The target is a DUF4488 domain-containing protein from Flavobacteriales, possibly one domain of a longer chain: MKHIFTLLIIVFSATLSAQTKQNHIPVSKSIVGIWRLIDERTLANGESIKIVTGDYKVINADGTYYTFVTWPNQTTIAQYGSYEIESDSTLVEHIIENVLHPRLSGRDSPIKYSLIDENTMRIAWSYNFDGNVWINEKWIRLPLAVPARASGVKLLHPGTQKQ
The starting binder is a nanobody, numbered, like the target, sequentially along the chain shown: QVQLQESGGGLVQAGGSLRLSCAASGRTDSILVEGWFRQAPGKEREFVAAIYVEDGSTNYADSVKGRFTISRDNAKNTVYLQMNSLKPEDTAVYYCAAIVRPFSSYVEPYWGQGTQVTVSS

Computed backbone of the complex, before any changes:
């Protein structure tokens, strides 16, 4: 929405509205949300990379969570269970089932977490859940928007459809 | 895939030293953490030491702190465990492990085949 037409309307607002917030779903300031795992590293030549993975984590306000993995032709629930916040930087996941790694089912996973900003979270989980080795992960919040209302759908333009 | 090959094990008298090596090959750019575990007869495999590839930070089991040092040669993709002041209770098969970037909500380590360390009294 932003827009190219600033010079013209104005934003007047700012506006368009709702523009401005048009079609946006408010973002929670907690860990509740839908998150996507990213792989972010600095290569030997000094260049940085940022690779978005197909791994997602859904953290619900009711104390449940699940993860899923997207493949080219299917989506698979990988793990689900409940969680308990212990502090502003720690939580425990109570794993009901890990479908991909069944030996983790029924175990409690201690988690360190940190909201870097409202859309970025770091998580560390302990290999073997014993605190000796920690695996660090970075997760980005999936941006969600209210669908645009369709009026005047064009059928003259295959492959170019907007919501 | 990552393959790990340990070397440097052997027989040594108490108070002596050994240096273990673990050479990694394959997709080594995906390794996040490398480490050593050991398993004595009749016991479960236990953590010994780990080194984080990105920042070089380390962690040690309490039983080996001050005696063992883990280090990494990034150019050779090789991790070392310098074991000093060895005790008979350090006798075990030592396994190298590598944890790689996960593509799911859990990761299985890659393991080497193990190298025997025997400390005689």

The structures and binding effects described here were all computed; none was measured in an experiment.

The first step paired F103I with Y106V, both in CDR3. In the presence of these mutations, predicted binding to the target appeared diminished. Phe103 had only grazed the target's Asp55, and Ile103 merely skimmed Asp55, Val69 and Trp71. Tyr106 had packed against His101, Leu104 and Trp125 and hydrogen-bonded to the target's Arg103; Val106 kept only His101. Valine's smaller surface may have been part of the cost. The starting design remained the incumbent.

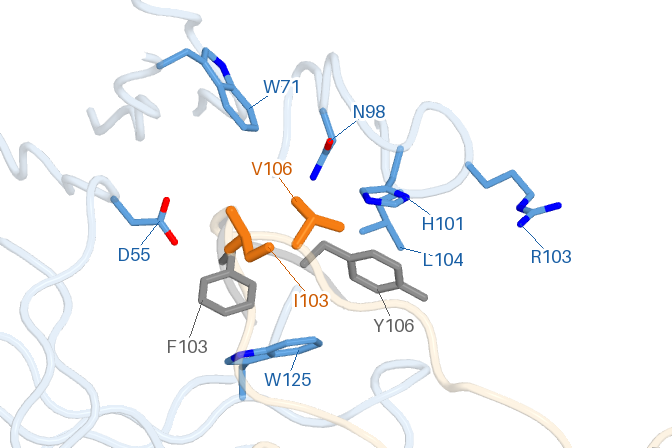
Close-up of F103I and Y106V, with the old side chains in gray, the new ones in orange and target residues, including Asp55, His101, Arg103 and Trp125, in blue. Throughout, dashed lines are the polar contacts of just the one model drawn; the description keeps to bonds found in a majority of the models.

The next step combined N59F in CDR2 with I99V in CDR3. Modelled together, they drew a predicted verdict of a large loss. In the incumbent, the Asn59 side chain hydrogen-bonded to the backbone of the target's Asn132, while Ile99 packed against Tyr127 and Ile135. The variant's placement was too uncertain for its contacts to be read. Phenylalanine's side chain cannot hydrogen-bond as asparagine's does, which may have contributed, but the shared result isolated neither mutation. The incumbent stayed.

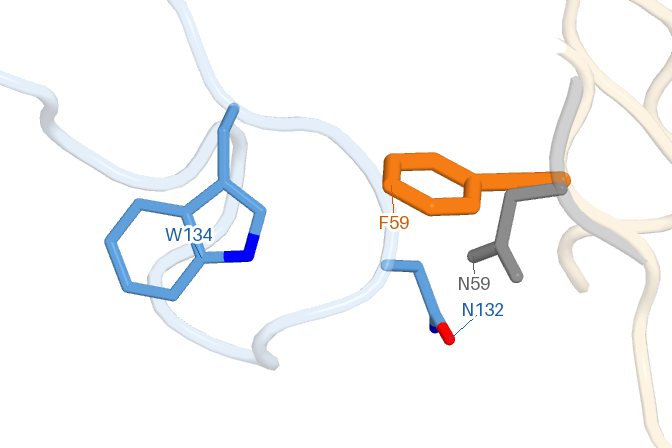
Close-up of N59F, laid onto the earlier design's pose, with target residues Asn132 and Trp134.

F103Y and Y106L followed, again in CDR3. Judged against the incumbent, the pair conferred essentially no change in predicted binding. Tyr103 skimmed Thr53 instead of Asp55. Leu106 gave up tyrosine's contacts and packed on Leu100, and the binder's Glu108 lost its salt bridge with the target's Arg103. Meanwhile Ser105 gained two hydrogen bonds to Asp55, one of them from its backbone. These new polar contacts may have offset the losses. The incumbent was kept.

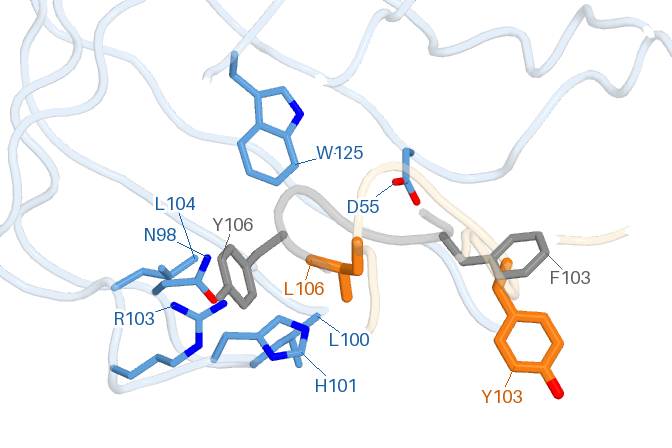
Close-up of F103Y and Y106L, with target residues including Asp55, Leu100, His101 and Trp125.

D29S in CDR1 was then joined to A50L in CDR2. Due to this pair, the predicted interaction was severely undermined. Asp29 had made a backbone hydrogen bond to the target's Arg41, and Ala50 had lightly touched Val133. No reliable arrangement emerged for the variant, so its contacts could not explain the result. Leucine is much bulkier than alanine and may have fitted poorly at position 50, but the effect of D29S could not be separated. Neither mutation was carried forward.

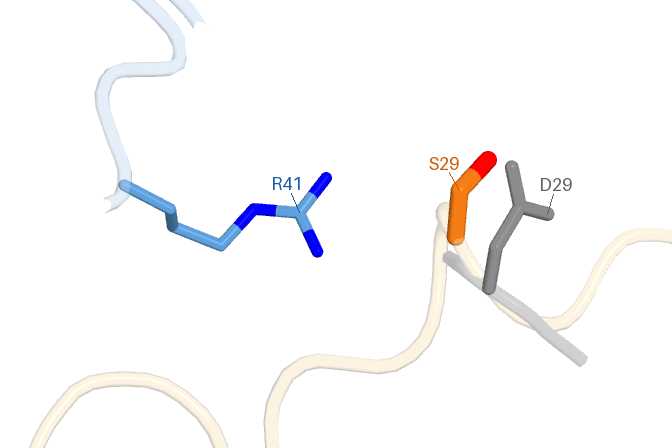
Close-up of D29S, with target residue Arg41.

The following step placed S104G beside Y106W in CDR3. Predicted affinity class for the pair: improved. Ser104 lost its backbone hydrogen bond to Asp55, and Gly104 only skimmed Leu37, Thr53 and Asp55. Neighboring Ser105 took up two hydrogen bonds to Asp55. Trp106 packed on His101, without tyrosine's bond to the target's Arg103, and the binder's Glu108 lost its salt bridge to that same arginine. Tryptophan's broad aromatic surface may have helped, but the contacts did not clearly account for the gain. Both mutations entered the new incumbent.

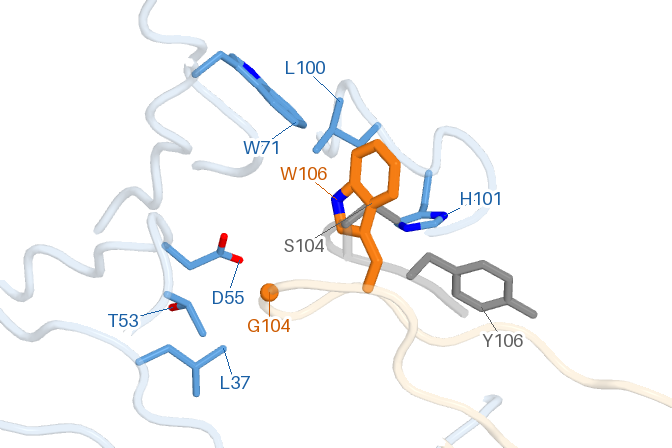
Close-up of S104G and Y106W, with the old binder laid onto the new pose and target residues including Asp55, Trp71, Leu100 and His101.

S105K and P109F came next, also in CDR3. With both applied, binding to the target was presumably enhanced, according to the predictions. Lys105 held no lasting contact, so Ser105's bonds to Asp55 disappeared. Pro109 had packed on Tyr127; Phe109 covered both Trp125 and Tyr127. Elsewhere, the Glu54 side chain gained a hydrogen bond to the backbone of Thr42, while Arg101 lost its salt bridge with Asp39. The larger aromatic surface at 109 plausibly contributed, though the pair was not separated. Both mutations were carried forward.

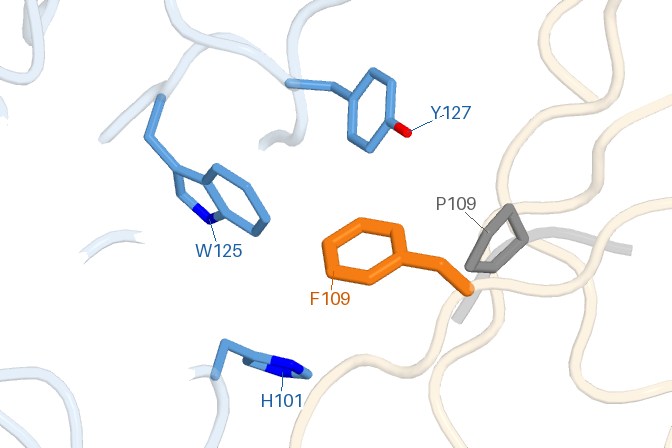
Close-up of P109F, with target residues His101, Trp125 and Tyr127.

On that design, F103R was paired with K105P. In their presence, predicted binding appeared diminished. Phe103 had by now settled against the target's Arg41, Leu43, Ile49 and Ile51, whereas Arg103 found no stable partner. Pro105 did pack on Asp55 and Val69, but Ser30 lost its backbone hydrogen bond to Arg41. An arginine without an acidic partner probably made a poor substitute for phenylalanine on this largely hydrophobic patch. The incumbent, with Phe103 and Lys105, stayed.

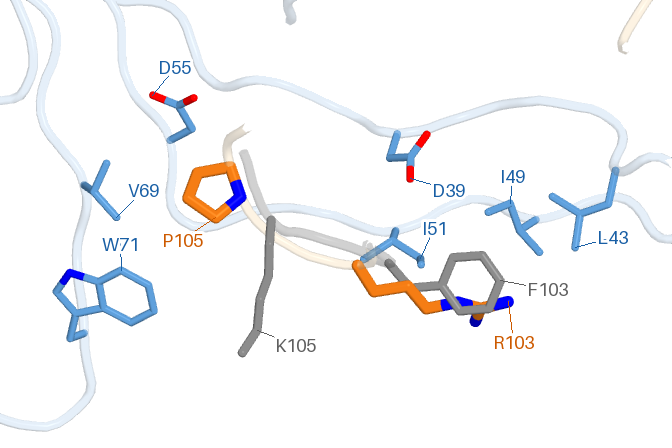
Close-up of F103R and K105P, with target residues including Leu43, Ile49, Ile51, Asp55 and Val69.

Two CDR2 mutations, E54L and N59Q, were modelled together. The predicted verdict was a large loss. Glu54 had packed on Arg41 and Thr42 and hydrogen-bonded through its side chain to Thr42's backbone; Leu54 held nothing steadily. Gln59 skimmed Asn132 without asparagine's hydrogen bond. Val53 and Asn74 also lost their contacts with Ala44. Nonpolar leucine probably suited the polar surroundings of Arg41 and Thr42 poorly, but N59Q may have shared the blame. Neither mutation was kept.

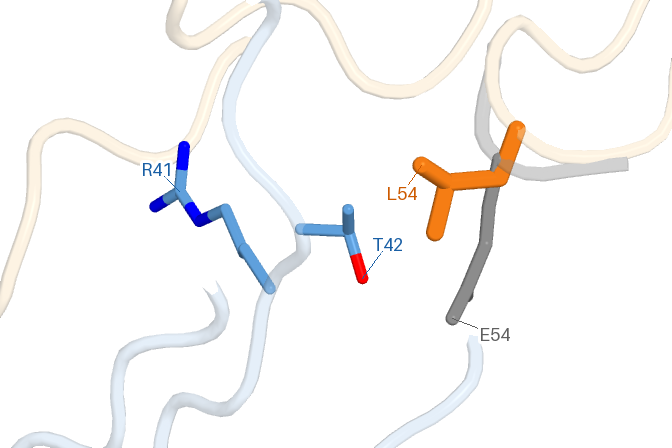
Close-up of E54L, with target residues Arg41 and Thr42.

V53I and E54Y then changed adjacent CDR2 positions. Judged against the incumbent, they conferred strongly diminished predicted binding. Val53 had packed on Ala44, but Ile53 found no steady contact. Tyr54 still packed on Arg41 and Thr42, yet lacked glutamate's hydrogen bond to Thr42's backbone. Framework residue Asn74 also let go of Ala44. The weakened hold around Ala44 may have contributed, although the two mutations could not be separated. The incumbent was unchanged.

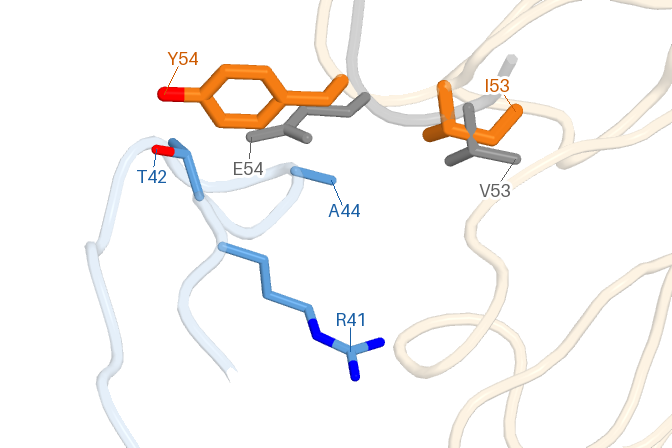
Close-up of V53I and E54Y, with target residues Arg41, Thr42 and Ala44.

The next step joined Y52F in CDR2 with G104P in CDR3. Due to this pair, the predicted interaction was severely undermined. Tyr52's side chain had hydrogen-bonded to the backbone of Trp134; Phe52 packed on Val133 and Ile135 instead. Gly104 had acquired a backbone hydrogen bond to Asp39 in the incumbent, and Pro104 lost it, only skimming Thr53, Gly54 and Asp55. Phenylalanine lacks the hydroxyl needed for tyrosine's bond, a likely contributor alongside the change at 104. Tyr52 and Gly104 were retained.

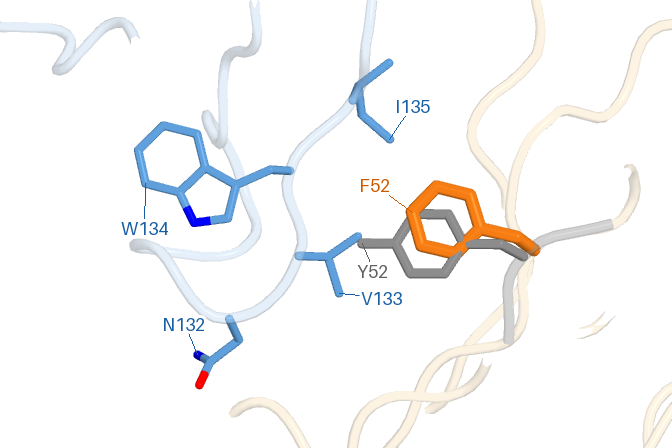
Close-up of Y52F, with target residues Asn132, Val133, Trp134 and Ile135.

E54L returned, this time with F109M in CDR3. Predicted affinity class for the pair: severely compromised. Leu54 packed on Glu40 rather than Arg41 and Thr42, and the hydrogen bond to Thr42 was gone. Met109 kept Tyr127 but lost Trp125. Leu32 also came away from Arg41, although Val33 and Tyr52 gained packing. Methionine lacks the aromatic ring that phenylalanine offered this patch, which may have added to the cost of Leu54. The incumbent held.

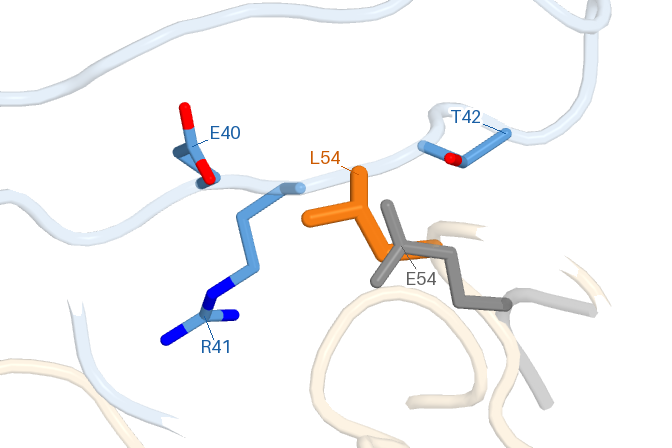
Close-up of E54L, with target residues Glu40, Arg41 and Thr42.

E54S was next tried with W106I. With both applied, binding was presumably maintained, the predictions showing little difference. Ser54 barely reached Thr42 and made no hydrogen bond to it. Trp106, which in the incumbent packed on Val69, Trp71 and Leu100, became an isoleucine touching only Leu100. Serine, unlike leucine, is polar, which may explain why it was tolerated beside Arg41 and Thr42; compensation between the mutations remained possible. Neither was carried forward.

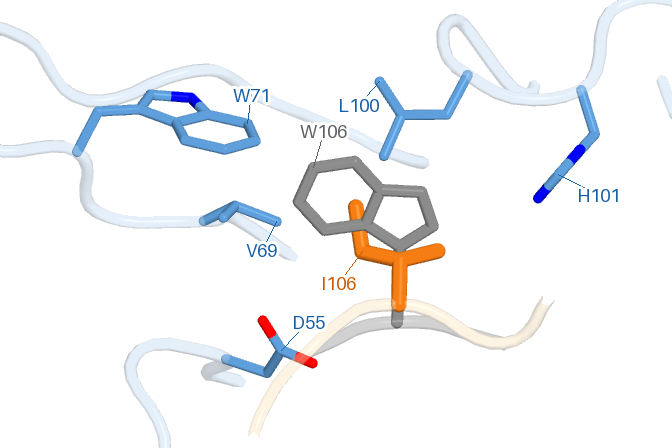
Close-up of W106I, with target residues including Val69, Trp71, Leu100 and His101.

V33Y in CDR1 was coupled with I99L in CDR3. In the presence of these mutations, predicted binding appeared greatly diminished. Val33 had lightly touched Val133 and Ile135, and Ile99 had packed on Tyr127 and Ile135. The variant could not be placed dependably, leaving no new contacts to interpret. Tyrosine is much larger than valine and may not have fitted at 33, but the leucine could also have contributed. Val33 and Ile99 remained in the incumbent.

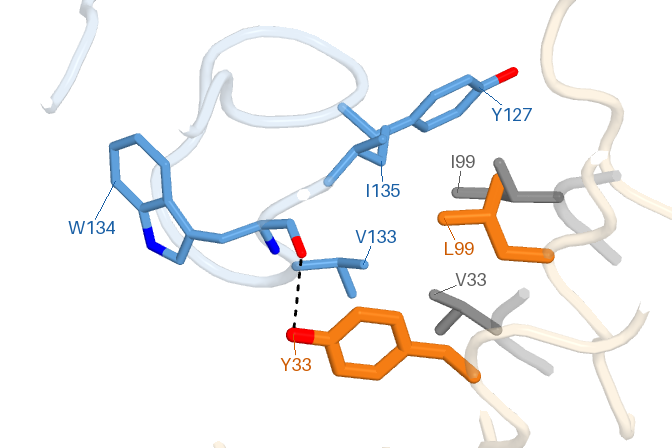
Close-up of V33Y and I99L, with target residues Tyr127, Val133, Trp134 and Ile135.

S30G in CDR1 then accompanied a second trial of F103R. Modelled together, they received a predicted verdict of gain. Gly30 preserved the backbone hydrogen bond to Arg41. Arg103 gave up phenylalanine's packing but this time formed a salt bridge with the target's Glu47. Val33 gained packing on Val133, and Trp106 on Ala78. The attraction of opposite charges at 103 probably helped, though S30G was not tested separately. Both mutations joined the incumbent.

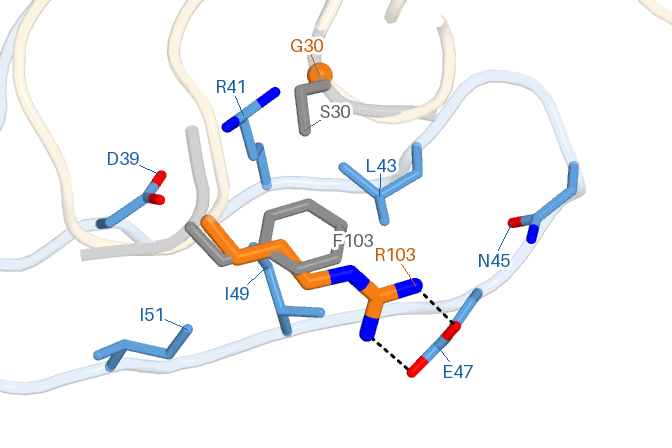
Close-up of S30G and F103R, with target residues including Arg41, Leu43, Glu47, Ile49 and Ile51.

I31T in CDR1 and R103W in CDR3 followed. Judged against the new incumbent, they conferred strongly diminished predicted binding. Ile31's light touch on Arg41 vanished. Trp103 packed on Asp39 and Ile51 but lost the salt bridge with Glu47. Gly30 and Leu32 also lost their contacts with Arg41, and Val53 its packing on Ala44. Uncharged tryptophan could not replace arginine's ionic partnership, a plausible part of the loss. The incumbent kept Ile31 and Arg103.

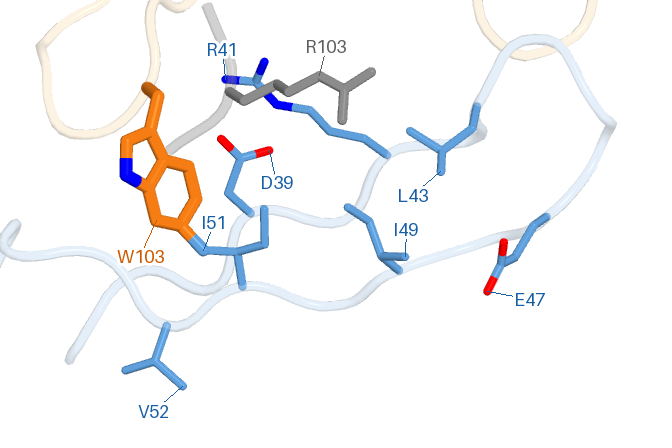
Close-up of R103W, with target residues including Asp39, Glu47, Ile49 and Ile51.

The next pair was L32T in CDR1 and P102A in CDR3. Due to these mutations, the predicted interaction was severely undermined. Leu32 had packed on Arg41, whereas Thr32 held no steady contact; Ala102 lost proline's slight touch on Asp39 and Arg41. The whole binder shifted its modelled position. Asp29 gained a salt bridge with Arg41, but Phe37 left Tyr127 and Val53 left Ala44. Threonine's smaller nonpolar surface may have weakened the hold on Arg41. Neither mutation was retained.

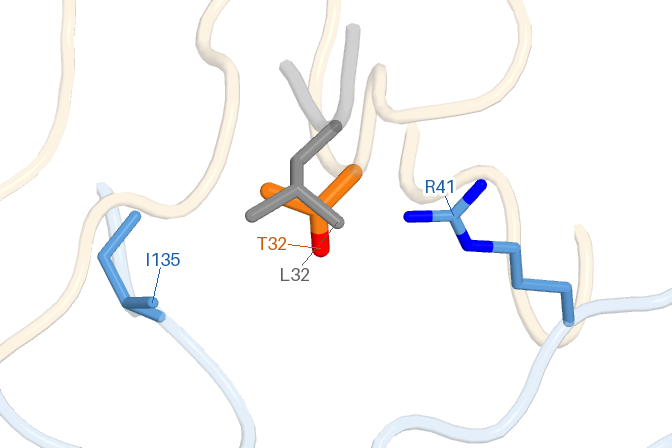
Close-up of L32T, with target residues Arg41 and Ile135.

CDR2 changed again with V53Y and E54Q. Predicted affinity class for the pair: compromised. Tyr53 still packed on Ala44, while Gln54 only skimmed Arg41 and Thr42 and lost the hydrogen bond to Thr42. Farther away, Arg101 lost packing on Asp39, Val107 its backbone hydrogen bond to His101, and Trp111 its packing on Tyr127. The contacts did not show which mutation was responsible. Val53 and Glu54 stayed.

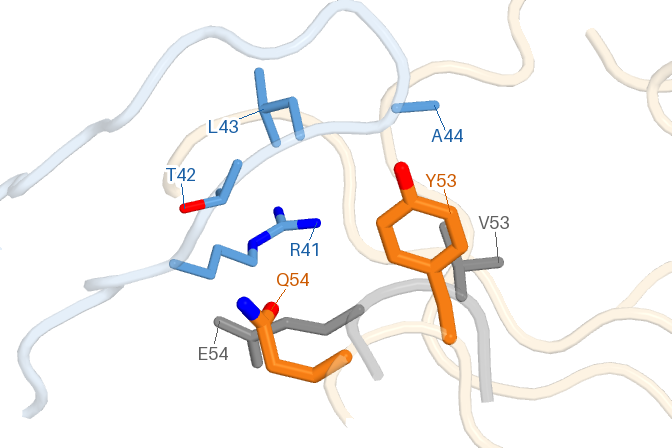
Close-up of V53Y and E54Q, with target residues Arg41, Thr42, Leu43 and Ala44.

N59T in CDR2 was combined with W106E in CDR3. With both applied, binding was presumably maintained, with little predicted difference. Thr59's side chain preserved the hydrogen bond to Asn132's backbone, as its hydroxyl plausibly allows. Glu106 kept Leu100 but lost Val69 and Ala78, and its negative charge lay near Asp55. Phe37 and Phe47 gained packing on Phe129, while several contacts with Tyr127 disappeared. The incumbent was left unchanged.

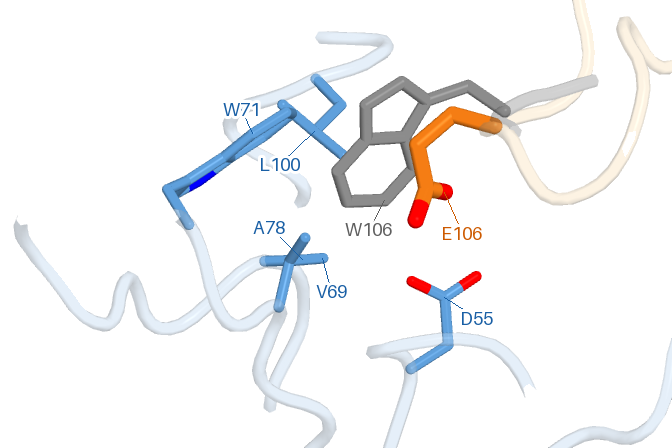
Close-up of W106E, with target residues Asp55, Val69, Trp71, Ala78 and Leu100.

The best design overall was therefore the one carrying S30G, F103R, S104G, S105K, Y106W and P109F, and its binding was predicted to be far better than that of the start: QVQLQESGGGLVQAGGSLRLSCAASGRTDGILVEGWFRQAPGKEREFVAAIYVEDGSTNYADSVKGRFTISRDNAKNTVYLQMNSLKPEDTAVYYCAAIVRPRGKWVEFYWGQGTQVTVSS

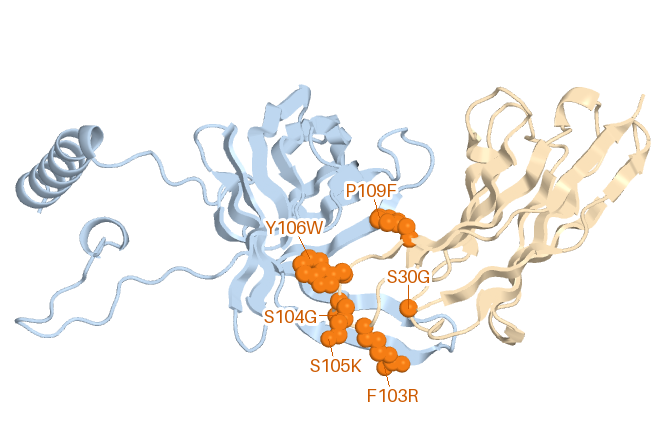
The whole final complex, with the target in pale blue, the binder in pale orange and the side chains that differ from the start as orange spheres.

For this target, the predictions favor a binder that matches each patch with its own chemistry. Around Arg41 and Thr42, they favor leucine at 32, a backbone hydrogen bond from 30, and glutamate at 54. Serine was tolerated at 54 in one pair, but leucine there accompanied large losses twice. Valine at 53 suits the neighboring Ala44. At 59, a side chain that reaches Asn132's backbone is favored: asparagine does so, and threonine can, whereas phenylalanine and glutamine appeared in strongly losing pairs. Tyr52 offers a similar bond to Trp134.

In CDR3, the predictions favor isoleucine at 99 against Tyr127 and Ile135, and phenylalanine at 109 against His101, Trp125 and Tyr127. Arginine at 103 is useful when it reaches Glu47, but not when left unpaired. Position 106 is more forgiving: tryptophan arrived with a gain, and several replacements were neutral within their pairs, but valine accompanied a loss. Glycine at 104 is preferable to proline. Lys105 has no clear contact to recommend it. Because every step changed two residues, these remain preferences of pairs rather than proven effects of single side chains.